User: Which surface does this minibinder cover? Its target is an XRE family transcriptional regulator from Burkholderiaceae, possibly a single domain of it.

Target: MNSPANYAFGKALRSLRARRGMSQYSLANEANLDRSYISLLERGHRSPTLETMCSLAQALNVSIGEMIFVVESFLSAKK

Starting binder, 66 residues: SSIEEMAEKIIAELKEFGVRFVMVAFDDVDDIVEDELGSKYSEEEKEEARKELKPIVEEYIRKQNQ

Predicted structure:
Amino acid sequence: MNSPANYAFGKALRSLRARRGMSQYSLANEANLDRSYISLLERGHRSPTLETMCSLAQALNVSIGEMIFVVESFLSAKK
Amino acid sequence: SSIEEMAEKIIAELKEFGVRFVMVAFDDVDDIVEDELGSKYSEEEKEEARKELKPIVEEYIRKQNQ
């Protein structure tokens, strides 16, 4: 059940959220998502859609490009 | 997984990501309990695990903020 991409996205999301000092609840509210969904994403149990990625990036005040860059860093570390 | 093993995993993540807020750290407690115990243990047992983990995590955060 472990997808490298889902794992890397989860770690990237966790890292970006920690940099903002945001709880999962605060991020969910900012992105208009459920906290439980943020938890599933961060634990690597869901693939985000592009639209979801955009909502999260906006809530985290980062570009999609920066978000993907962070995802890539965790893909390399996972290997 | 023992409480000690879960606490070690949480603290390693808190250190990696530079977490300084108890509310942010408690999300990691909730997440590890679901990942380690969620399929095998009752909600009561998971709540007991959270009660044991939270003070450990809170103390870590407190020390980092000194």

Reply: It covers a patch of helices and loops rich in basic side chains, including target K11, R14, R17 and R43. The binder meets it with its first two helices and the loop between them. Every structure and every verdict on binding here comes from computation, with no experiment behind it.

User: What happens with D31→Y? In the binder's second helix, D31 hydrogen-bonds to target Q24 and S39 and rests against R43, close to the like charge of E42.

Reply: Computed binding goes down sharply, and no reliable bound arrangement emerges. Any relief from repulsion by target E42 is probably outweighed by putting a bulky ring where a short side chain makes hydrogen bonds. The starting design remains the running best.

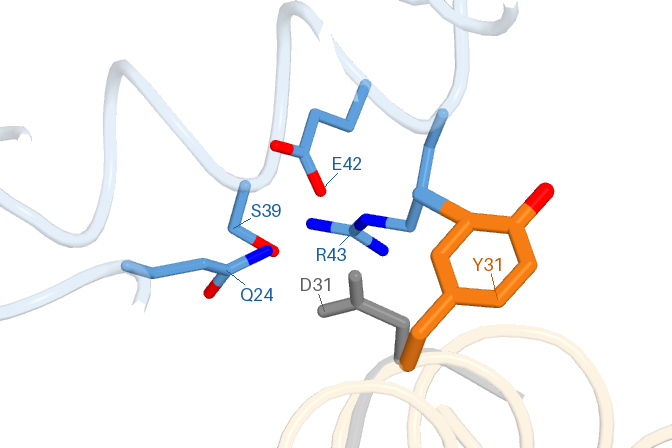
D31→Y is shown with the old side chain in gray, the new one in orange, and target Q24, S39, E42 and R43 in blue. Each close-up shows one of several predicted models, with close polar atoms joined by dashes; the text counts only contacts that most of the models share.

User: How about F21→S/V24→Y/D27→E? Loop residue F21 touches target G21. In the second helix, V24 lies against target G21 and M22, while D27 forms a salt bridge with target R17 and sits against Q24, hydrogen-bonding to its backbone.

Reply: This design ranks lower and is set aside. Its placement on the target is uncertain. Lost loop packing, crowding by tyrosine or an overlong acid could each contribute.

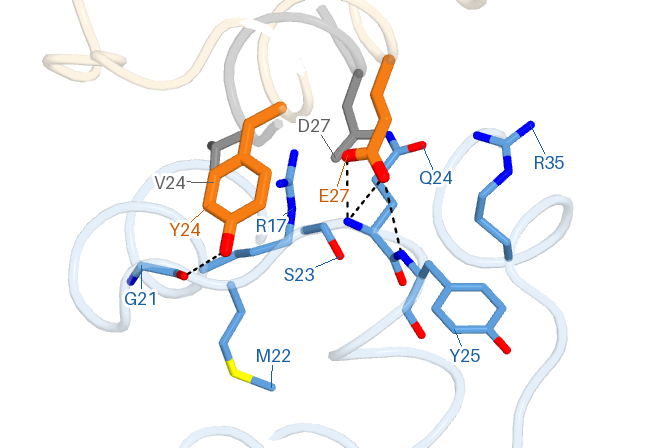
V24→Y and D27→E appear with target residues including R17, G21, M22 and Q24.

User: And F17→Y/V19→K? F17, in the first helix, nestles against target R14, S15 and F74, and loop residue V19 only grazes target R14 and A18.

Reply: That is a large predicted loss, with no dependable model of the complex. The tyrosine hydroxyl may fit poorly, or lysine may be repelled by target R14, but the pair cannot tell us which.

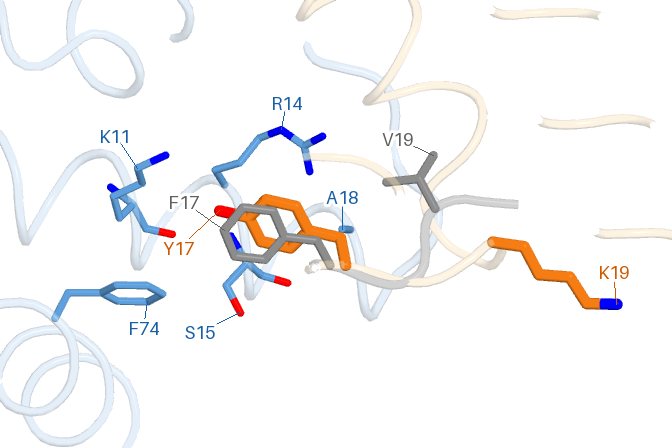
F17→Y/V19→K is overlaid on the earlier pose beside target K11, R14, S15, A18 and F74.

User: What does V24→I/D35→E do? V24 contacts target G21 and M22. Farther along the second helix, D35 leans on target R43, pairs with its charge and hydrogen-bonds to target H45.

Reply: It gives a predicted gain and becomes the running best. I24 touches the same residues as valine, and E35 keeps the salt bridge and hydrogen bond, though it no longer lies against target R43. Isoleucine may fill more of the space beside target G21, or glutamate may reach its partners more comfortably. Neither mutation can be credited alone.

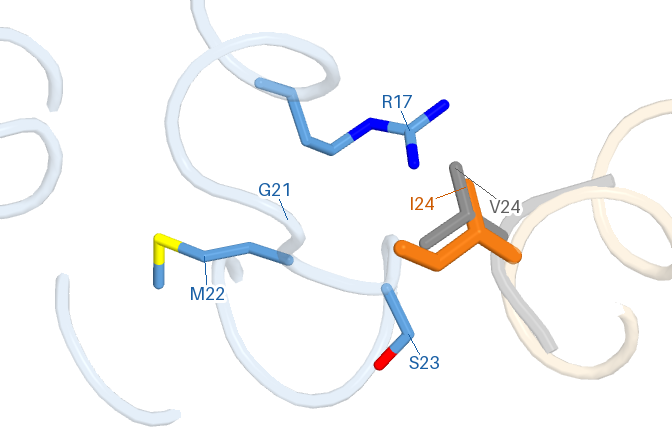
V24→I is shown near target R17, G21, M22 and S23.

User: From there, what about D27→H/D31→N? In this running best, D27 engages target R17 and Q24, D31 engages target Q24, S39 and R43, and each also forms a salt bridge with target R35.

Reply: The design is expected to be a much weaker binder, and it cannot be placed with confidence. Removing negative charge opposite these arginines is a likely cause, since asparagine and a mostly neutral histidine make poor substitutes in salt bridges.

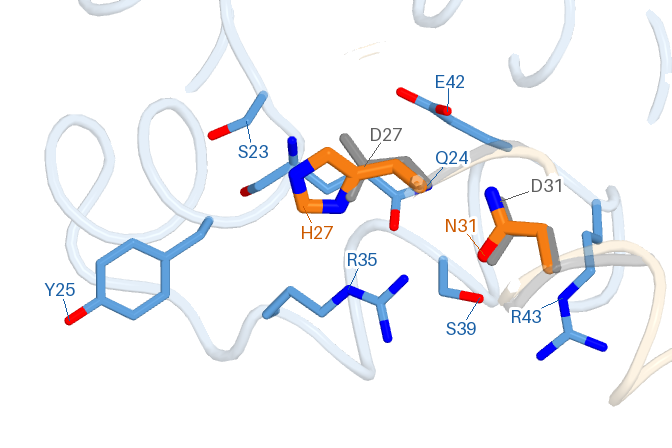
D27→H/D31→N is laid onto the earlier pose near target Q24, R35, S39 and R43.

User: How does M23→E/D28→V/I32→E fare? All are in the second helix. D28 pairs with target R14, while M23 and I32 have no lasting contact with the target.

Reply: Computed binding goes up, so all three mutations carry forward. E23 now touches target S23, V28 rests on target R14, and E32 has no regular partner. Binder E13 and D31 gain salt bridges to target R14, with E13 also lying against it, while binder D27 and D30 lose theirs to target R35. Valine may support the arginine's hydrocarbon stem as other acids take over its charge, though no mutation is isolated here.

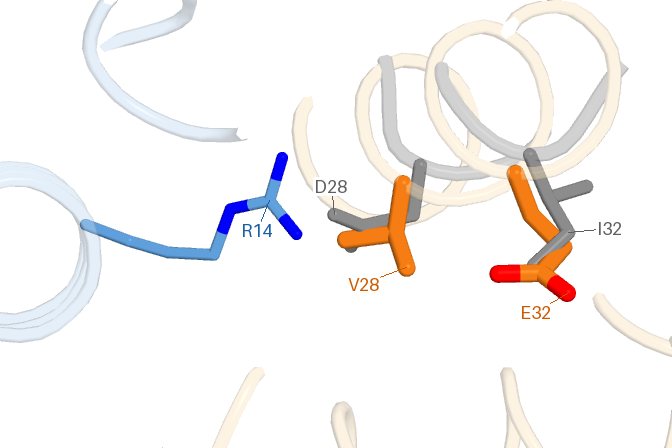
D28→V and I32→E are drawn with target R14.

User: What about E13→H/F17→I in the first helix? E13 forms salt bridges with target K11 and R14, and F17 contacts target K11, R14, S15 and F74.

Reply: It ranks far lower, without a trustworthy pose. Histidine gives up the negative charge, and isoleucine, branching close to the backbone, may pack awkwardly. Either could be responsible.

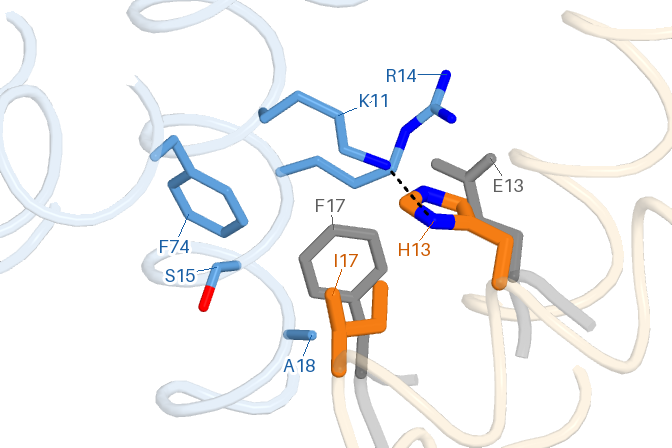
E13→H/F17→I appears beside target K11, R14, S15, A18 and F74.

User: And F17→L alone, replacing that same ring against target K11, R14, S15 and F74?

Reply: This is expected to be a stronger binder, and it is the new running best. L17 stays against target R14 and S15 but gives up K11 and F74. Binder E13 stops packing against target R14 while keeping the salt bridge. The contacts alone do not explain the gain, though a smaller nonpolar side chain may settle more easily here.

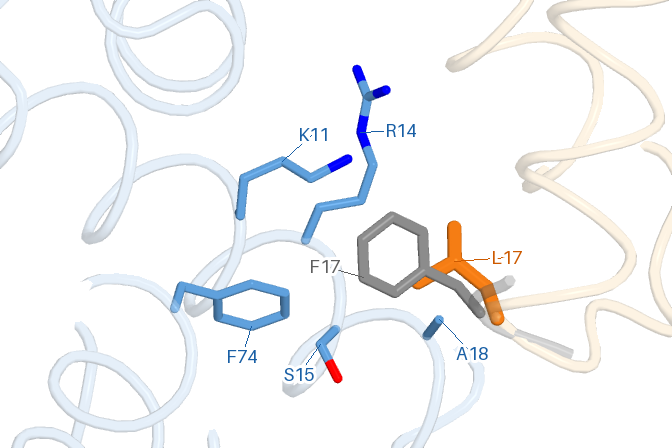
F17→L is shown among target K11, R14, S15, A18 and F74.

User: What does E13→D do to the acid that pairs with target K11 and R14?

Reply: The predicted loss is large. D13 has the same charge but holds no persistent contact with the target. Aspartate is one methylene shorter, which suggests that this position needs reach as well as charge.

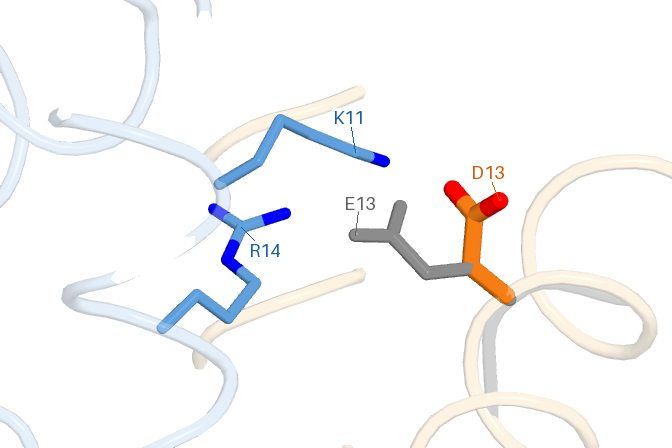
E13→D is drawn with target K11 and R14.

User: How about L17→N/I24→T/D27→S? L17 lies on target R14 and S15, I24 on target G21 and M22, and D27 engages target R17 and Q24.

Reply: Computed binding falls steeply, and the binder's position is unresolved. Two nonpolar side chains become polar and an acid disappears, so packing and charge pairing may suffer together.

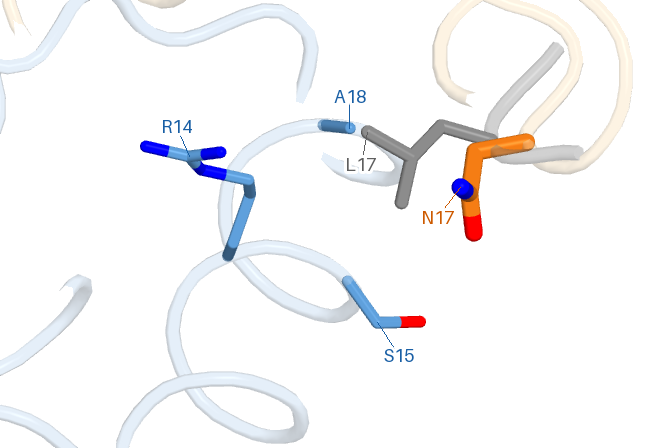
L17→N is superimposed on the earlier pose with target R14, S15 and A18.

User: What of L17→M/D27→E? Again, leucine touches target R14 and S15, and aspartate links target R17 with the Q24 backbone.

Reply: The pair ranks far below the running best, with no convincing bound structure. Both mutations preserve chemical class, so geometry is the likelier problem. Glutamate may overshoot the backbone hydrogen bond, or flexible methionine may pack less well.

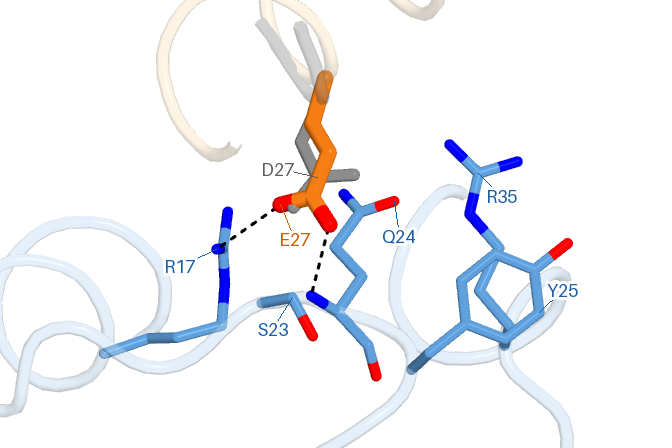
D27→E appears with target R17, S23, Q24, Y25 and R35.

User: And E35→V? E35 has a salt bridge to target R43, and it hydrogen-bonds to and rests against target H45.

Reply: This mutation alone brings a large predicted loss and leaves the pose in doubt. Valine's side chain can neither pair with a charge nor form a hydrogen bond, so this end of the interface probably depends on polar contacts.

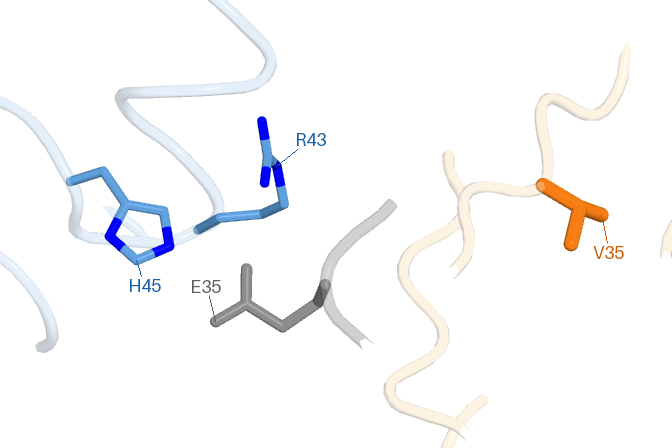
E35→V is overlaid on the earlier pose beside target R43 and H45.

User: What happens with D27→I/E35→D? These alter the partner of target R17 and Q24 and the partner of target R43 and H45.

Reply: A much weaker binder is expected, with no reliable placement. Isoleucine cannot reproduce the polar contacts of D27. That seems the likelier cause, since D35 reaches its partners in the starting design, but shortening E35 may also cost something.

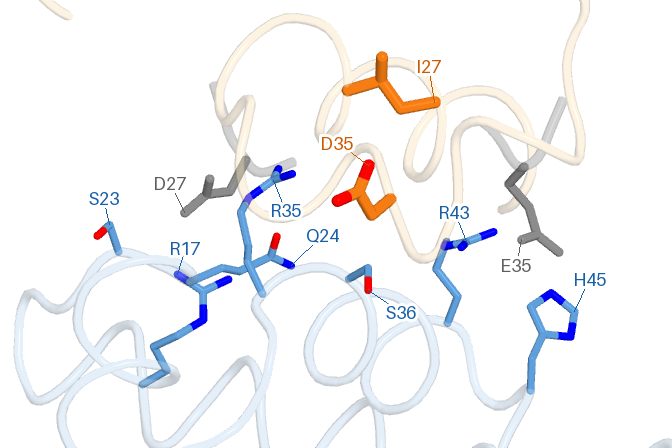
D27→I/E35→D is laid onto the earlier pose near target R17, Q24, R43 and H45.

User: How does I24→D/D27→E compare? I24 covers target G21 and M22, next to where D27 meets target R17 and Q24.

Reply: It ranks far lower, and the modelled complex is too uncertain to read. A charge at position 24 may be costly to bury. D27→E again appears in a losing design, which casts suspicion on it, although it always comes with other mutations.

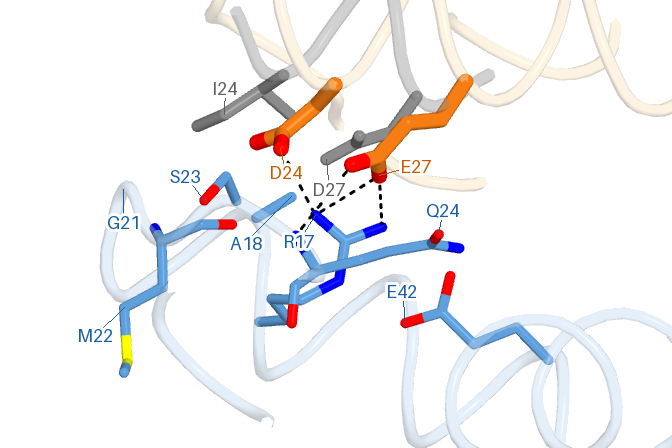
I24→D/D27→E is shown with target residues including R17, G21, M22 and Q24.

User: What about D30→Q? This second-helix aspartate has no sustained target contact in the running best.

Reply: Computed binding goes down by a wide margin. Q30 only brushes target R35, and binder E35 no longer rests against target H45. Those small changes do not account well for the drop. The charge of D30 may help at a distance, as its salt bridge to target R35 in an earlier design suggests.

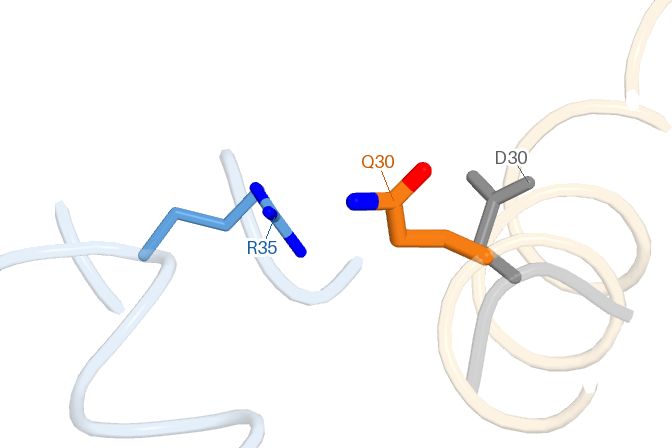
D30→Q is drawn beside target R35.

User: And E13→I/I24→N/D31→P? E13 pairs with target K11 and R14, and I24 touches target G21 and M22. D31 pairs with target R14, hydrogen-bonds to Q24 and S39, and lies against R14 and R43.

Reply: The result is a large predicted loss with no settled pose. Acids are removed, a packing residue turns polar, and proline may disrupt the second helix. Their shares cannot be separated.

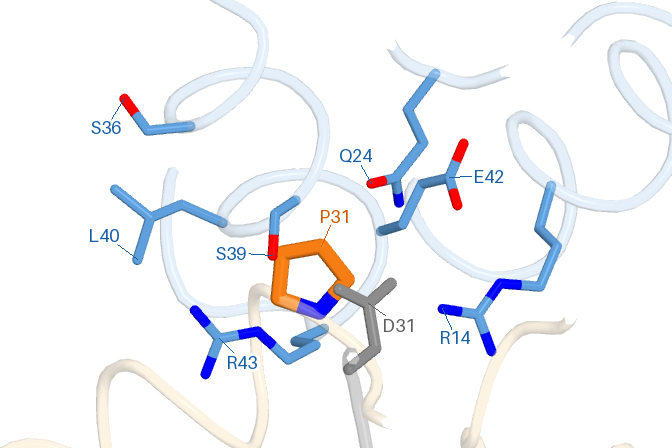
D31→P is superimposed on the earlier pose near target R14, Q24, S39, E42 and R43.

User: What does D27→S do by itself, at the aspartate that holds target R17 and the Q24 backbone?

Reply: It ranks far lower, and the binder has no well-supported position. Serine is small and polar but uncharged and shorter, so the carboxylate appears to be what matters.

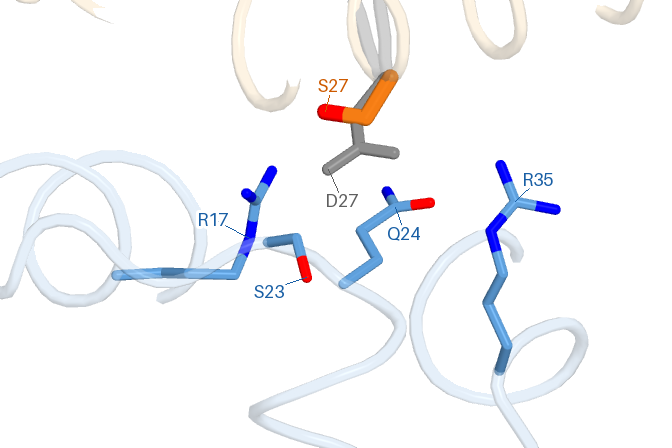
D27→S is overlaid on the earlier pose with target R17, S23, Q24 and R35.

User: How about E13→D/D27→L? E13 reaches target K11 and R14, and D27 meets target R17 and Q24.

Reply: Computed binding drops heavily, with no credible bound arrangement. E13→D is already a large predicted loss alone, so the effect of leucine is unclear, though it cannot make the salt bridge or hydrogen bond of D27.

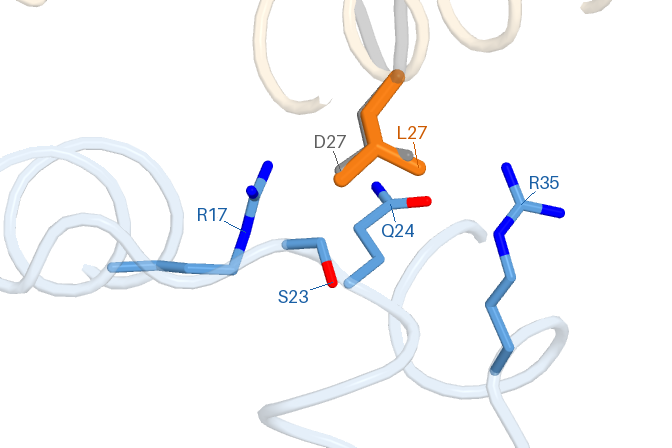
D27→L is laid onto the earlier pose beside target R17, S23, Q24 and R35.

User: Which design is best overall?

Reply: The one carrying F17→L/M23→E/V24→I/D28→V/I32→E/D35→E. It ranks far higher than the start, and its interface is predicted with confidence.

Final binder: SSIEEMAEKIIAELKELGVRFVEIAFDVVDDEVEEELGSKYSEEEKEEARKELKPIVEEYIRKQNQ

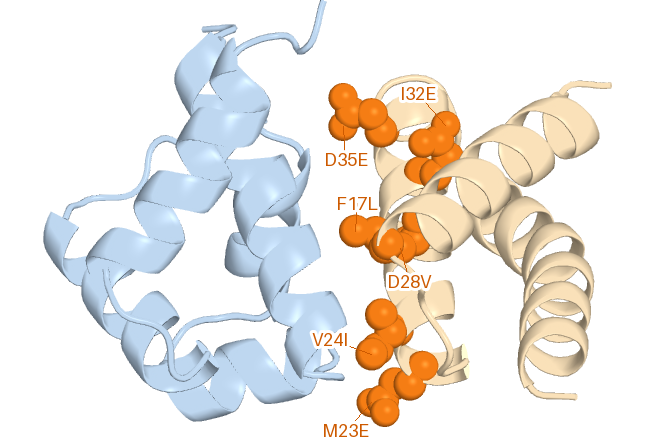
The final complex shows the target in pale blue and the binder in pale orange, with side chains that differ from the start as orange spheres.

User: So what does this target want from a binder?

Reply: The predictions favor acids of suitable length facing its basic residues. Binder position 13 calls for glutamate, long enough to reach target K11 and R14. Aspartate is favored at 27, for target R17 and the Q24 backbone, and at 31, for target R14, Q24 and S39, despite nearby E42. Position 35 calls for an acid facing target R43 and H45, glutamate in the best design.

Between these, the predictions favor moderately sized nonpolar side chains, most clearly leucine at 17 against target R14 and S15. Binder F21 and I24 cover the target loop around G21, V28 lies on target R14, and E23 hydrogen-bonds to target S23, though none of these four is varied alone.

They argue against shortening E13, removing the charge at 27, 31 or 35, and, less certainly, making 17 or 24 polar. They also favor keeping D30, because an acid near this basic surface may matter even without a steady partner.